Mutational analysis of a nanobody designed against the C-terminal domain of probable glutathione S-transferase 9

The target is the GST C-terminal domain of probable glutathione S-transferase 9 from Caenorhabditis elegans.

Target sequence: SSWEEAQVDALGDQFKDYRVEARPFFRAKMGFSDGDVDQLYKDLFVPAFNKMYSIFTESLKSSGSGFLVGDSLTWMDLAIAQHSADLLEADGKILDTFLEMKDHQKKIHSIPNVKKWIEKRPVTSR

Starting nanobody and first reference, numbered sequentially along the chain: QVQLQESGGGLVQAGGSLRLSCAASGNPYAILSAGWYRQAPGKEREFVAAILVVGSTVYADSVKGRFTISRDNAKNTVYLQMNSLKPEDTAVYYCASGVGRYWGQGTQVTVSS

Folding the sequences together gives this model.
């Protein structure tokens, strides 16, 4: 629906903003730029991470379904679940303050045939 | 589990204003994504407006510039301010939350010429 699409797009914009805000930390961590990695983590990554994950937590609470938007799986669920998994691999405690998002990652990655489900969606990207 | 109760409907003259309210109970986060639909006699239910979790709003073309959706998180309530009302706005207005998962009973709005 147009409401569902607008909500997914708005969350996608939040994810994009997060990546822009945290980019100096990730570049310094990977050695692509100079900088104090620990200081950039505290000054840039943590605030951006907390802001985005707070918004996504609110979306989960509003839906009440275990999915970010409405009662069905969307691209936003897949994208944030993978990102959450990547963060948890690097730091097993990173989502201790966002337990709803930790539970969400487990739920999404436990869905059988996720690849098969994605392949059934319309040919044109939305 | 989520209950939605609309209020504020009634009879109003063309050009007038009306403010609808929708109080949610059962889930304190229910109205973080909420919206309004309406249904005129003999017509299909149509989308009017929604407010998204991030706070941005979406409107049907027919109401843009005349209607404003807002929410009060402390009161778990969403509002629809309807200005410059026209007879074609006459309908039963329904509150919805969770992108259409939960619905209220509806409130009648009648706009007279």
């Amino acid at each position: 629906s147009s409401w569902e699409e607008a909500q997914v797009d708005a969350l996608g914009d939040q994810f994009k903003d997060y990546r822009v805000e945290a980019r100096p930390f990730f570049r310094a961590k990977m050695g692509f730029s100079d900088g104090d990695v620990d200081q950039l983590y505290k000054d840039l990554f943590v605030p951006a991470f907390n802001k985005m994950y707070s918004i996504f937590t609110e979306s989960l609470k509003s839906s009440g379904s275990g999915f970010l938007v409405g009662d069905s799986l969307t691209w936003m669920d897949l994208a944030i679940a993978q990102h959450s998994a990547d963060l948890l691999e690097a730091d097993g405690k990173i989502l201790d303050t966002f337990l709803e998002m930790k539970d969400h990652q487990k739920k999404i990655h436990s869905i059988p045939n996720v690849k098969k489900w994605i392949e059934k969606r319309p040919v044109t990207s939305r | 589990q989520v209950q939605l109760q609309e209020s504020g409907g009634g009879l109003v003259q063309a050009g007038g204003s009306l403010r609808l309210s929708c109080a949610a109970s059962g889930n304190p986060y229910a109205i973080l994504s909420a919206g309004w639909y309406r249904q005129a006699p003999g017509k299909e239910r149509e989308f009017v407006a929604a407010i998204l979790v991030v706070g941005s709003t979406v409107y049907a073309d027919s109401v843009k510039g005349r209607f404003t959706i807002s929410r009060d998180n402390a009161k778990n309530t969403v509002y629809l301010q309807m200005n410059s009302l026209k007879p074609e706005d006459t309908a039963v207005y329904y509150c919805a939350s969770g992108v259409g998962r939960y619905w209220g009973q509806g409130t009648q709005v009648t706009v007279s010429s």

All structures and binding effects are predicted rather than measured, and may be mistaken.

1. The binder is mutated in CDR2, alanine 50 to phenylalanine. The predicted outcome is a decline in binding. In the reference, the Ala50 methyl group rests against Trp3, a helical residue of the target that also meets the binder's Tyr37, Ala96 and Val99. The mutant cannot be placed on the target with confidence. A phenyl ring probably takes up space that the indole needs.

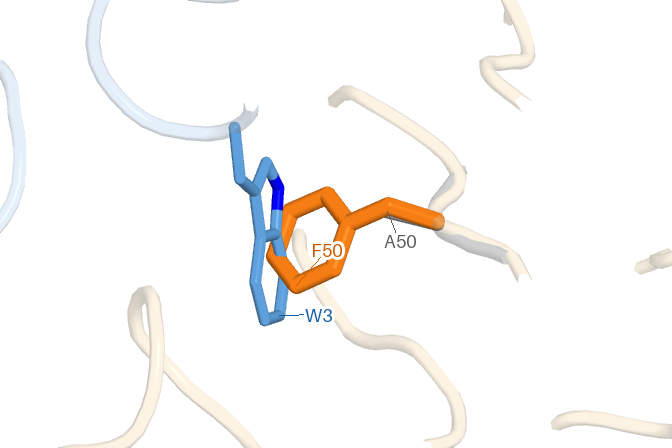
Alanine 50 to phenylalanine, overlaid on the reference pose near target Trp3, with the old side chain gray, the new one orange and target residues blue. Dashes in these pictures mark polar contacts in a single prediction; the description keeps to bonds found in a majority of the models.

2. If valine 99 to arginine is introduced in CDR3, binding is expected to be impaired. Val99 lies against target Trp3 and Glu4, and no reliable pose emerges once it is replaced. Although arginine could in principle pair with Glu4, a long, charged side chain seems a poor substitute for compact nonpolar packing.

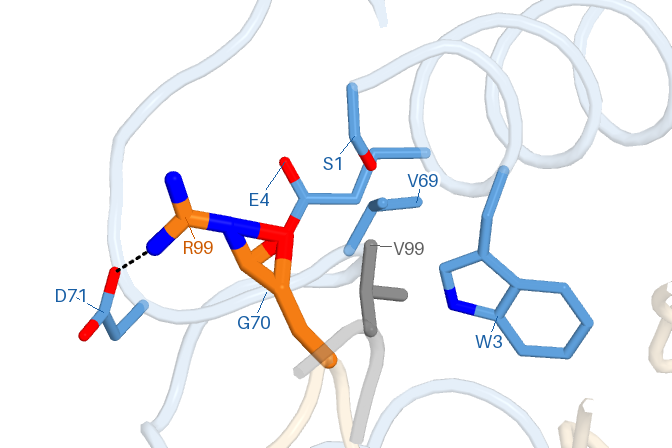
Valine 99 to arginine, with target Ser1, Trp3, Glu4, Val69, Gly70 and Asp71.

3. What asparagine 27 to glutamate produces in CDR1 is weaker predicted binding. Asn27 only grazes target Lys61 and Ser62, and the mutant's position on the target is uncertain. A nearby lysine is evidently not enough to favor an acid here, and such faint contacts do not explain the decline.

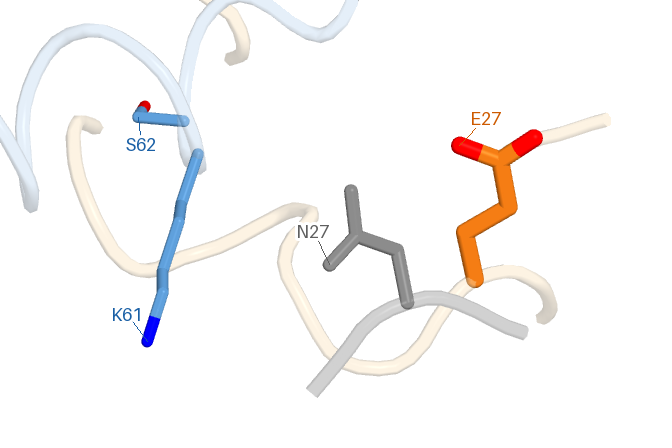
Asparagine 27 to glutamate, with target Lys61 and Ser62.

4. The binder receives glycine 100 to glutamate in CDR3. The computed result is an improvement in binding. Gly100 makes only marginal contact with target Trp3, whereas Glu100 packs against it and forms a hydrogen bond to target Ser1. The gain plausibly comes from placing a side chain where there was none, with methylene groups to cover the tryptophan and a carboxylate to accept a hydrogen bond. This mutant becomes the reference.

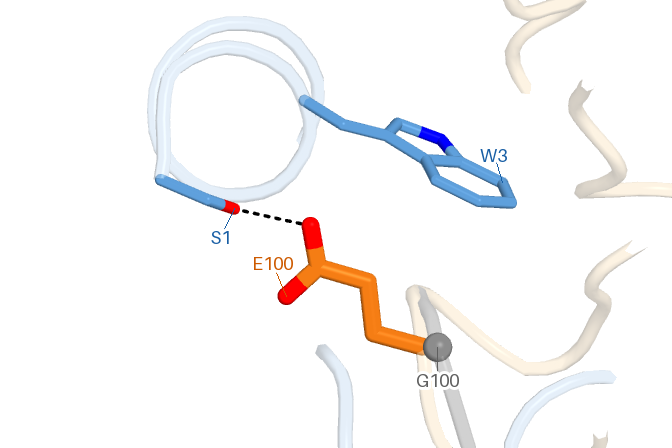
Glycine 100 to glutamate, with target Ser1 and Trp3.

5. With valine 53 to phenylalanine in CDR2, the prediction is a severe impairment of binding. Val53 forms a backbone hydrogen bond to target Gln7 and fits against Gln7, Glu58 and Ser59, bridging two helical stretches of the target. The mutant yields no dependable model of the complex. The ring is probably too large for this space and may pull the backbone away from Gln7.

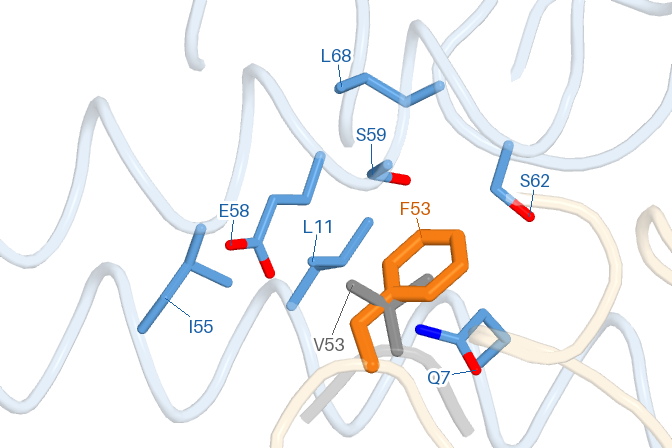
Valine 53 to phenylalanine, with target residues including Gln7, Glu58 and Ser59.

6. Valine 99 to glycine gives much weaker predicted binding. In the current reference, Val99 contacts target Trp3, Glu4, Gln7 and Val69, and without its side chain the binding mode is unresolved. Glycine offers little surface for packing and may also make CDR3 more flexible.

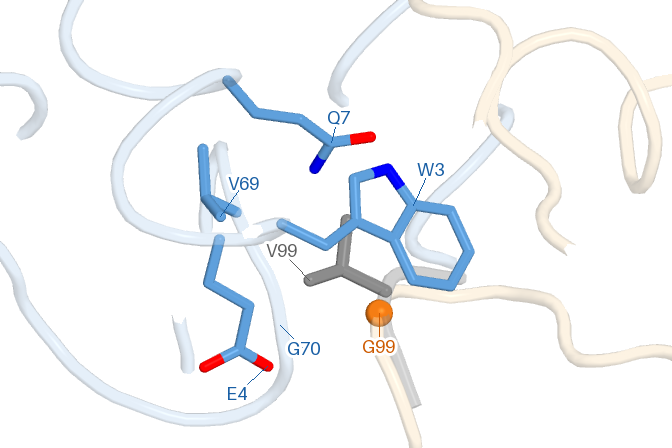
Valine 99 to glycine, with target Trp3, Glu4, Gln7, Val69 and Gly70.

7. A mutation is made at the end of CDR1, glycine 35 to phenylalanine. The modelled outcome is a steep decline in binding. Gly35 is only just in contact with target Trp3, and the mutant has no well-defined placement. The light contact may mean that glycine leaves room for the indole, room that a ring would fill.

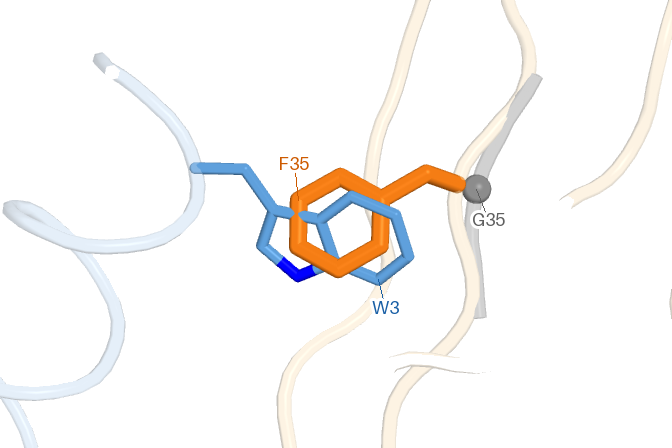
Glycine 35 to phenylalanine, overlaid on the reference pose near target Trp3.

8. If glycine 35 to asparagine is introduced instead, binding is predicted to be greatly impaired. The glancing contact with target Trp3 again gives way to an uncertain pose. Asparagine is smaller than phenylalanine and polar, so the shared result suggests a lack of space more than a preference for a particular chemistry.

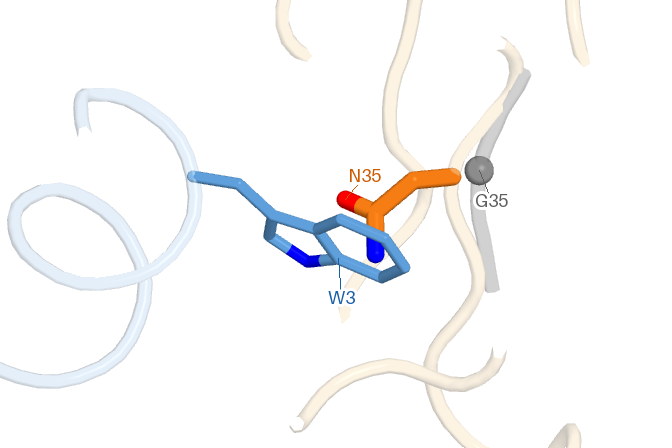
Glycine 35 to asparagine, overlaid on the reference pose near target Trp3.

9. What serine 33 to histidine produces in CDR1 is far weaker computed binding. Ser33 forms a hydrogen bond to target Trp3 and, through its backbone, another to target Ser62. The mutant cannot be docked reliably. Histidine can form hydrogen bonds, but its ring is probably too bulky to preserve this arrangement.

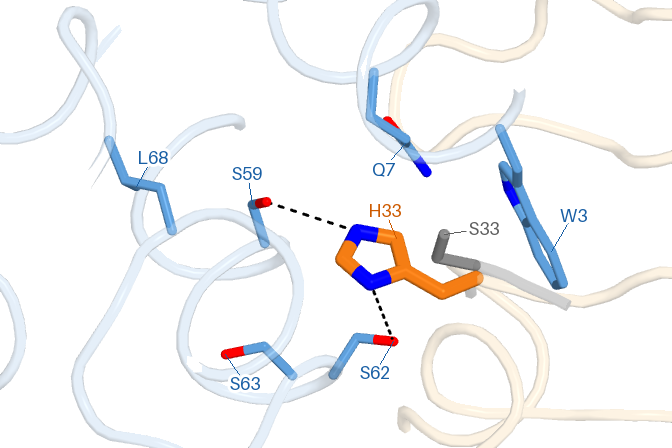
Serine 33 to histidine, with target residues including Trp3, Gln7 and Ser62.

10. The binder is mutated from valine 99 to alanine. The expected outcome is a large decline in binding. No trustworthy pose replaces the one in which valine meets target Trp3, Glu4, Gln7 and Val69. Alanine is nonpolar and less flexible than glycine, yet does not suffice. Together with the arginine and glycine mutants, this suggests that the size and branched shape of valine matter.

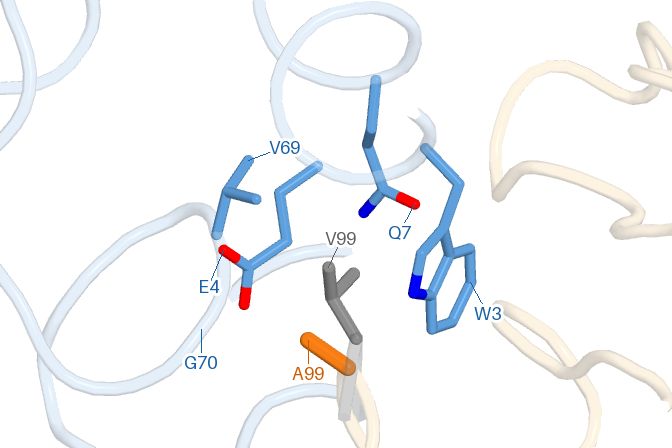
Valine 99 to alanine, with target Trp3, Glu4, Gln7, Val69 and Gly70.

11. When glycine 98 to serine is introduced in CDR3, the predicted verdict is strongly impaired binding. Gly98 skims target Ser62, Ser63 and Gly70, and even this small addition leaves the complex ill defined. The contacts alone give no clear reason. The loop may pass too close to the target for a side chain, or may need a backbone conformation that favors glycine.

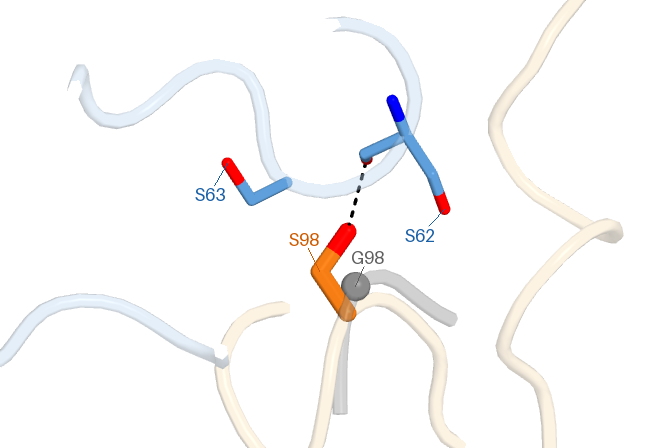
Glycine 98 to serine, with target Ser62 and Ser63.

12. Glycine 98 to arginine yields much weaker modelled binding. In place of the close approach to target Ser62, Ser63 and Gly70, there is no convincing pose. Since a small neutral residue and a large charged one both fare badly, the position probably depends on having no side chain.

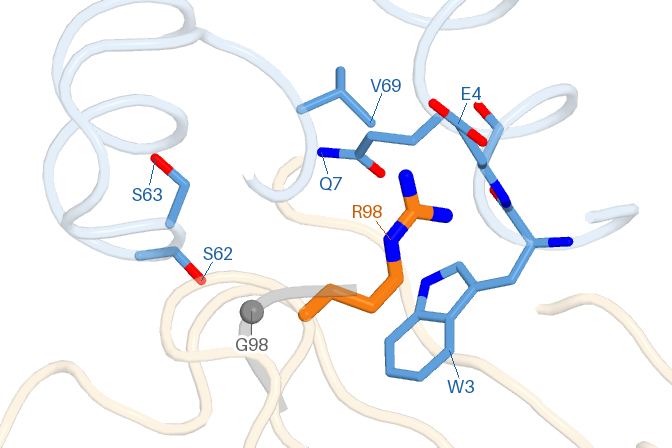
Glycine 98 to arginine, overlaid on the reference pose near target Trp3, Glu4, Gln7, Ser62, Ser63 and Val69.

13. The binder acquires serine 33 to glutamate. The predicted result is a sharp decline in binding. The mutant is not confidently positioned, so the hydrogen bonds of Ser33 to target Trp3 and Ser62 have no identifiable replacement. A carboxylate is a good acceptor for an indole NH, but glutamate, like histidine, may extend too far for this site.

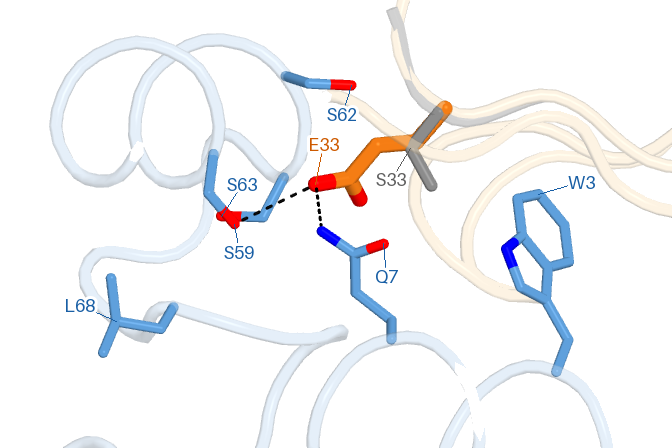
Serine 33 to glutamate, with target residues including Trp3, Gln7 and Ser62.

14. If arginine 101 to serine is introduced in CDR3, binding is expected to be badly impaired. Arg101 forms hydrogen bonds to the backbone of target Ser63 and Gly64, where a helix gives way to a loop, and lies along Ser65, Gly70 and Asp71. The serine mutant has no clear binding mode. A guanidinium group suits the carbonyls exposed at a helix end, and serine is presumably too short to reach them.

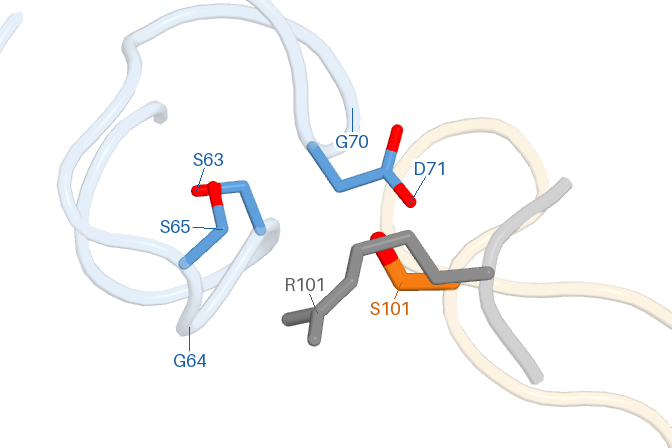
Arginine 101 to serine, with target Ser63, Gly64, Ser65, Gly70 and Asp71.

15. What serine 33 to aspartate produces is tighter predicted binding. Asp33 retains the hydrogen bond to target Trp3 and the backbone hydrogen bond to Ser62, and adds packing against Trp3 and Gln7. Aspartate has the charge of glutamate but is one methylene shorter, which suggests that fit is what separates it from glutamate and histidine. Elsewhere, the binder's Val99 loses contact with target Val69, and Glu100 loses both its hydrogen bond to Ser1 and its packing on Trp3. Those contacts therefore appear dispensable in this mutant, which becomes the reference and still carries Glu100.

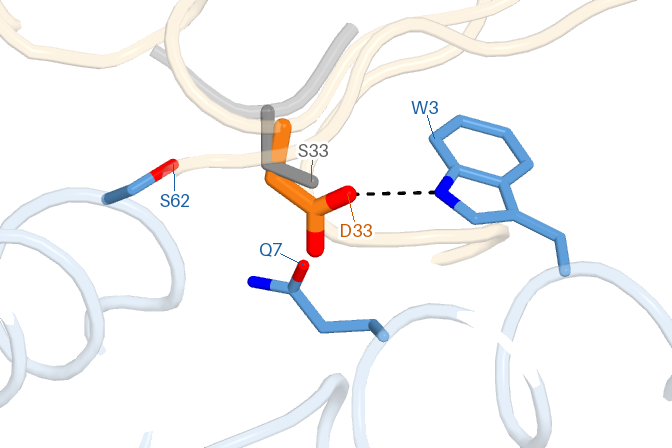
Serine 33 to aspartate, with target Trp3, Gln7 and Ser62.

16. The binder is mutated from glycine 35 to tyrosine. The computed outcome is a large decline in binding. Gly35 lightly touches target Trp3, whereas the mutant cannot be placed with any certainty. This agrees with the phenylalanine and asparagine mutants and supports the inference that a side chain here crowds the tryptophan.

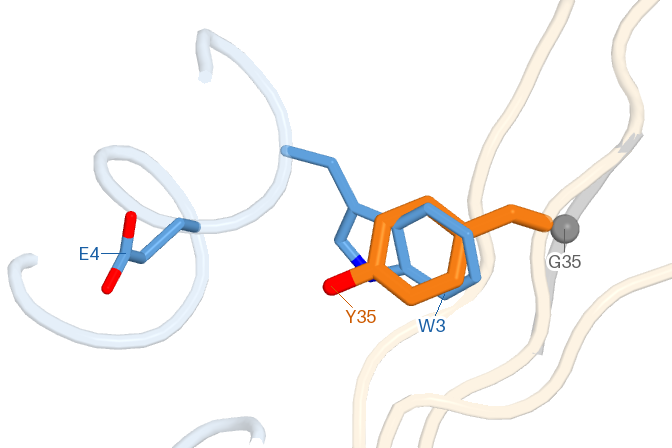
Glycine 35 to tyrosine, overlaid on the reference pose near target Trp3 and Glu4.

17. With leucine 32 to arginine in CDR1, the predicted verdict is improved binding. Leu32 merely packs against target Glu58, while Arg32 forms a salt bridge with it. Pairing this helical acid with a positive charge probably suits it better than covering it with a hydrocarbon. The binder's Tyr29 gives up a hydrogen bond to target Lys61, but the balance remains favorable, and this mutant becomes the reference.

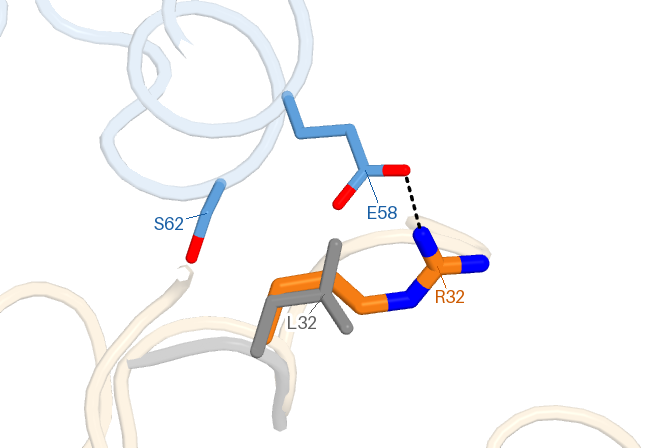
Leucine 32 to arginine, with target Glu58 and Ser62.

18. Leucine 52 to methionine in CDR2 gives far weaker predicted binding. Met52 packs against target Ala6 and Gln7, as Leu52 does, but the neighboring binder residue Val53 loses its backbone hydrogen bond to Gln7 and its packing there. The longer, unbranched side chain may shift CDR2 on the helix. A conservative mutation can thus keep its own contacts while disturbing those next to it.

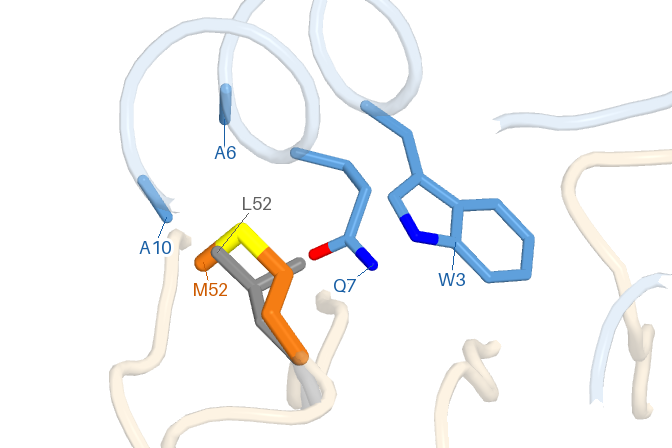
Leucine 52 to methionine, with target Trp3, Ala6, Gln7 and Ala10.

The best design overall is mutant 17, which combines glycine 100 to glutamate, serine 33 to aspartate and leucine 32 to arginine. It is predicted to bind far better than the starting nanobody, and its interface is modelled with confidence.

Final sequence: QVQLQESGGGLVQAGGSLRLSCAASGNPYAIRDAGWYRQAPGKEREFVAAILVVGSTVYADSVKGRFTISRDNAKNTVYLQMNSLKPEDTAVYYCASGVERYWGQGTQVTVSS

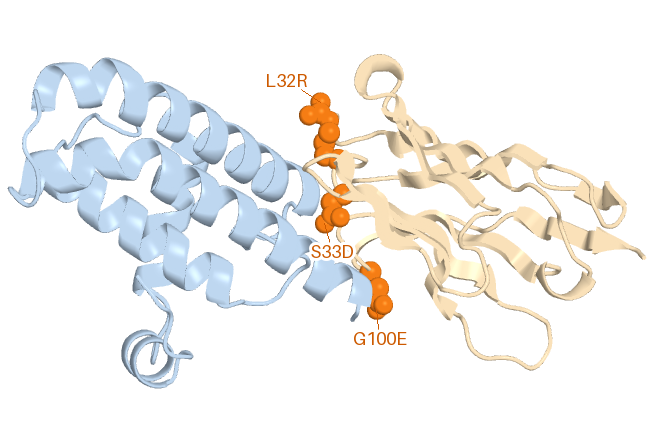
The final complex, with the target pale blue, the binder pale orange and the side chains that differ from the start as orange spheres.

The predictions favor a binder that encloses target Trp3 without crowding it. The binder's Tyr37, Phe47, Ala50, Ala96 and Val99 supply aromatic and compact nonpolar surfaces, while a short acceptor at position 33, best aspartate among those tried, hydrogen bonds to the tryptophan and packs against Gln7. Glutamate is favored over glycine at position 100, although its initial contacts do not persist. Along the same target helix, the branched nonpolar residues Leu52, Val53 and Val54 cover Ala6, Gln7 and Gln14, with the Val53 backbone bonded to Gln7.

The target's second helical stretch and the loop after it favor polar partners. The binder's Arg32 pairs with Glu58, Asn27 bonds to the Lys61 backbone, and the backbones of Tyr29 and Asp33 bond to Ser62. Arg101 supplies the long hydrogen bond donor that reaches the backbone of Ser63 and Gly64.

The predictions argue against side chains at binder positions 35 and 98, aromatic rings at 50 and 53, histidine or glutamate at 33, and glutamate at 27. They also disfavor methionine at 52, a smaller residue or arginine at 99, and shortening Arg101 to serine.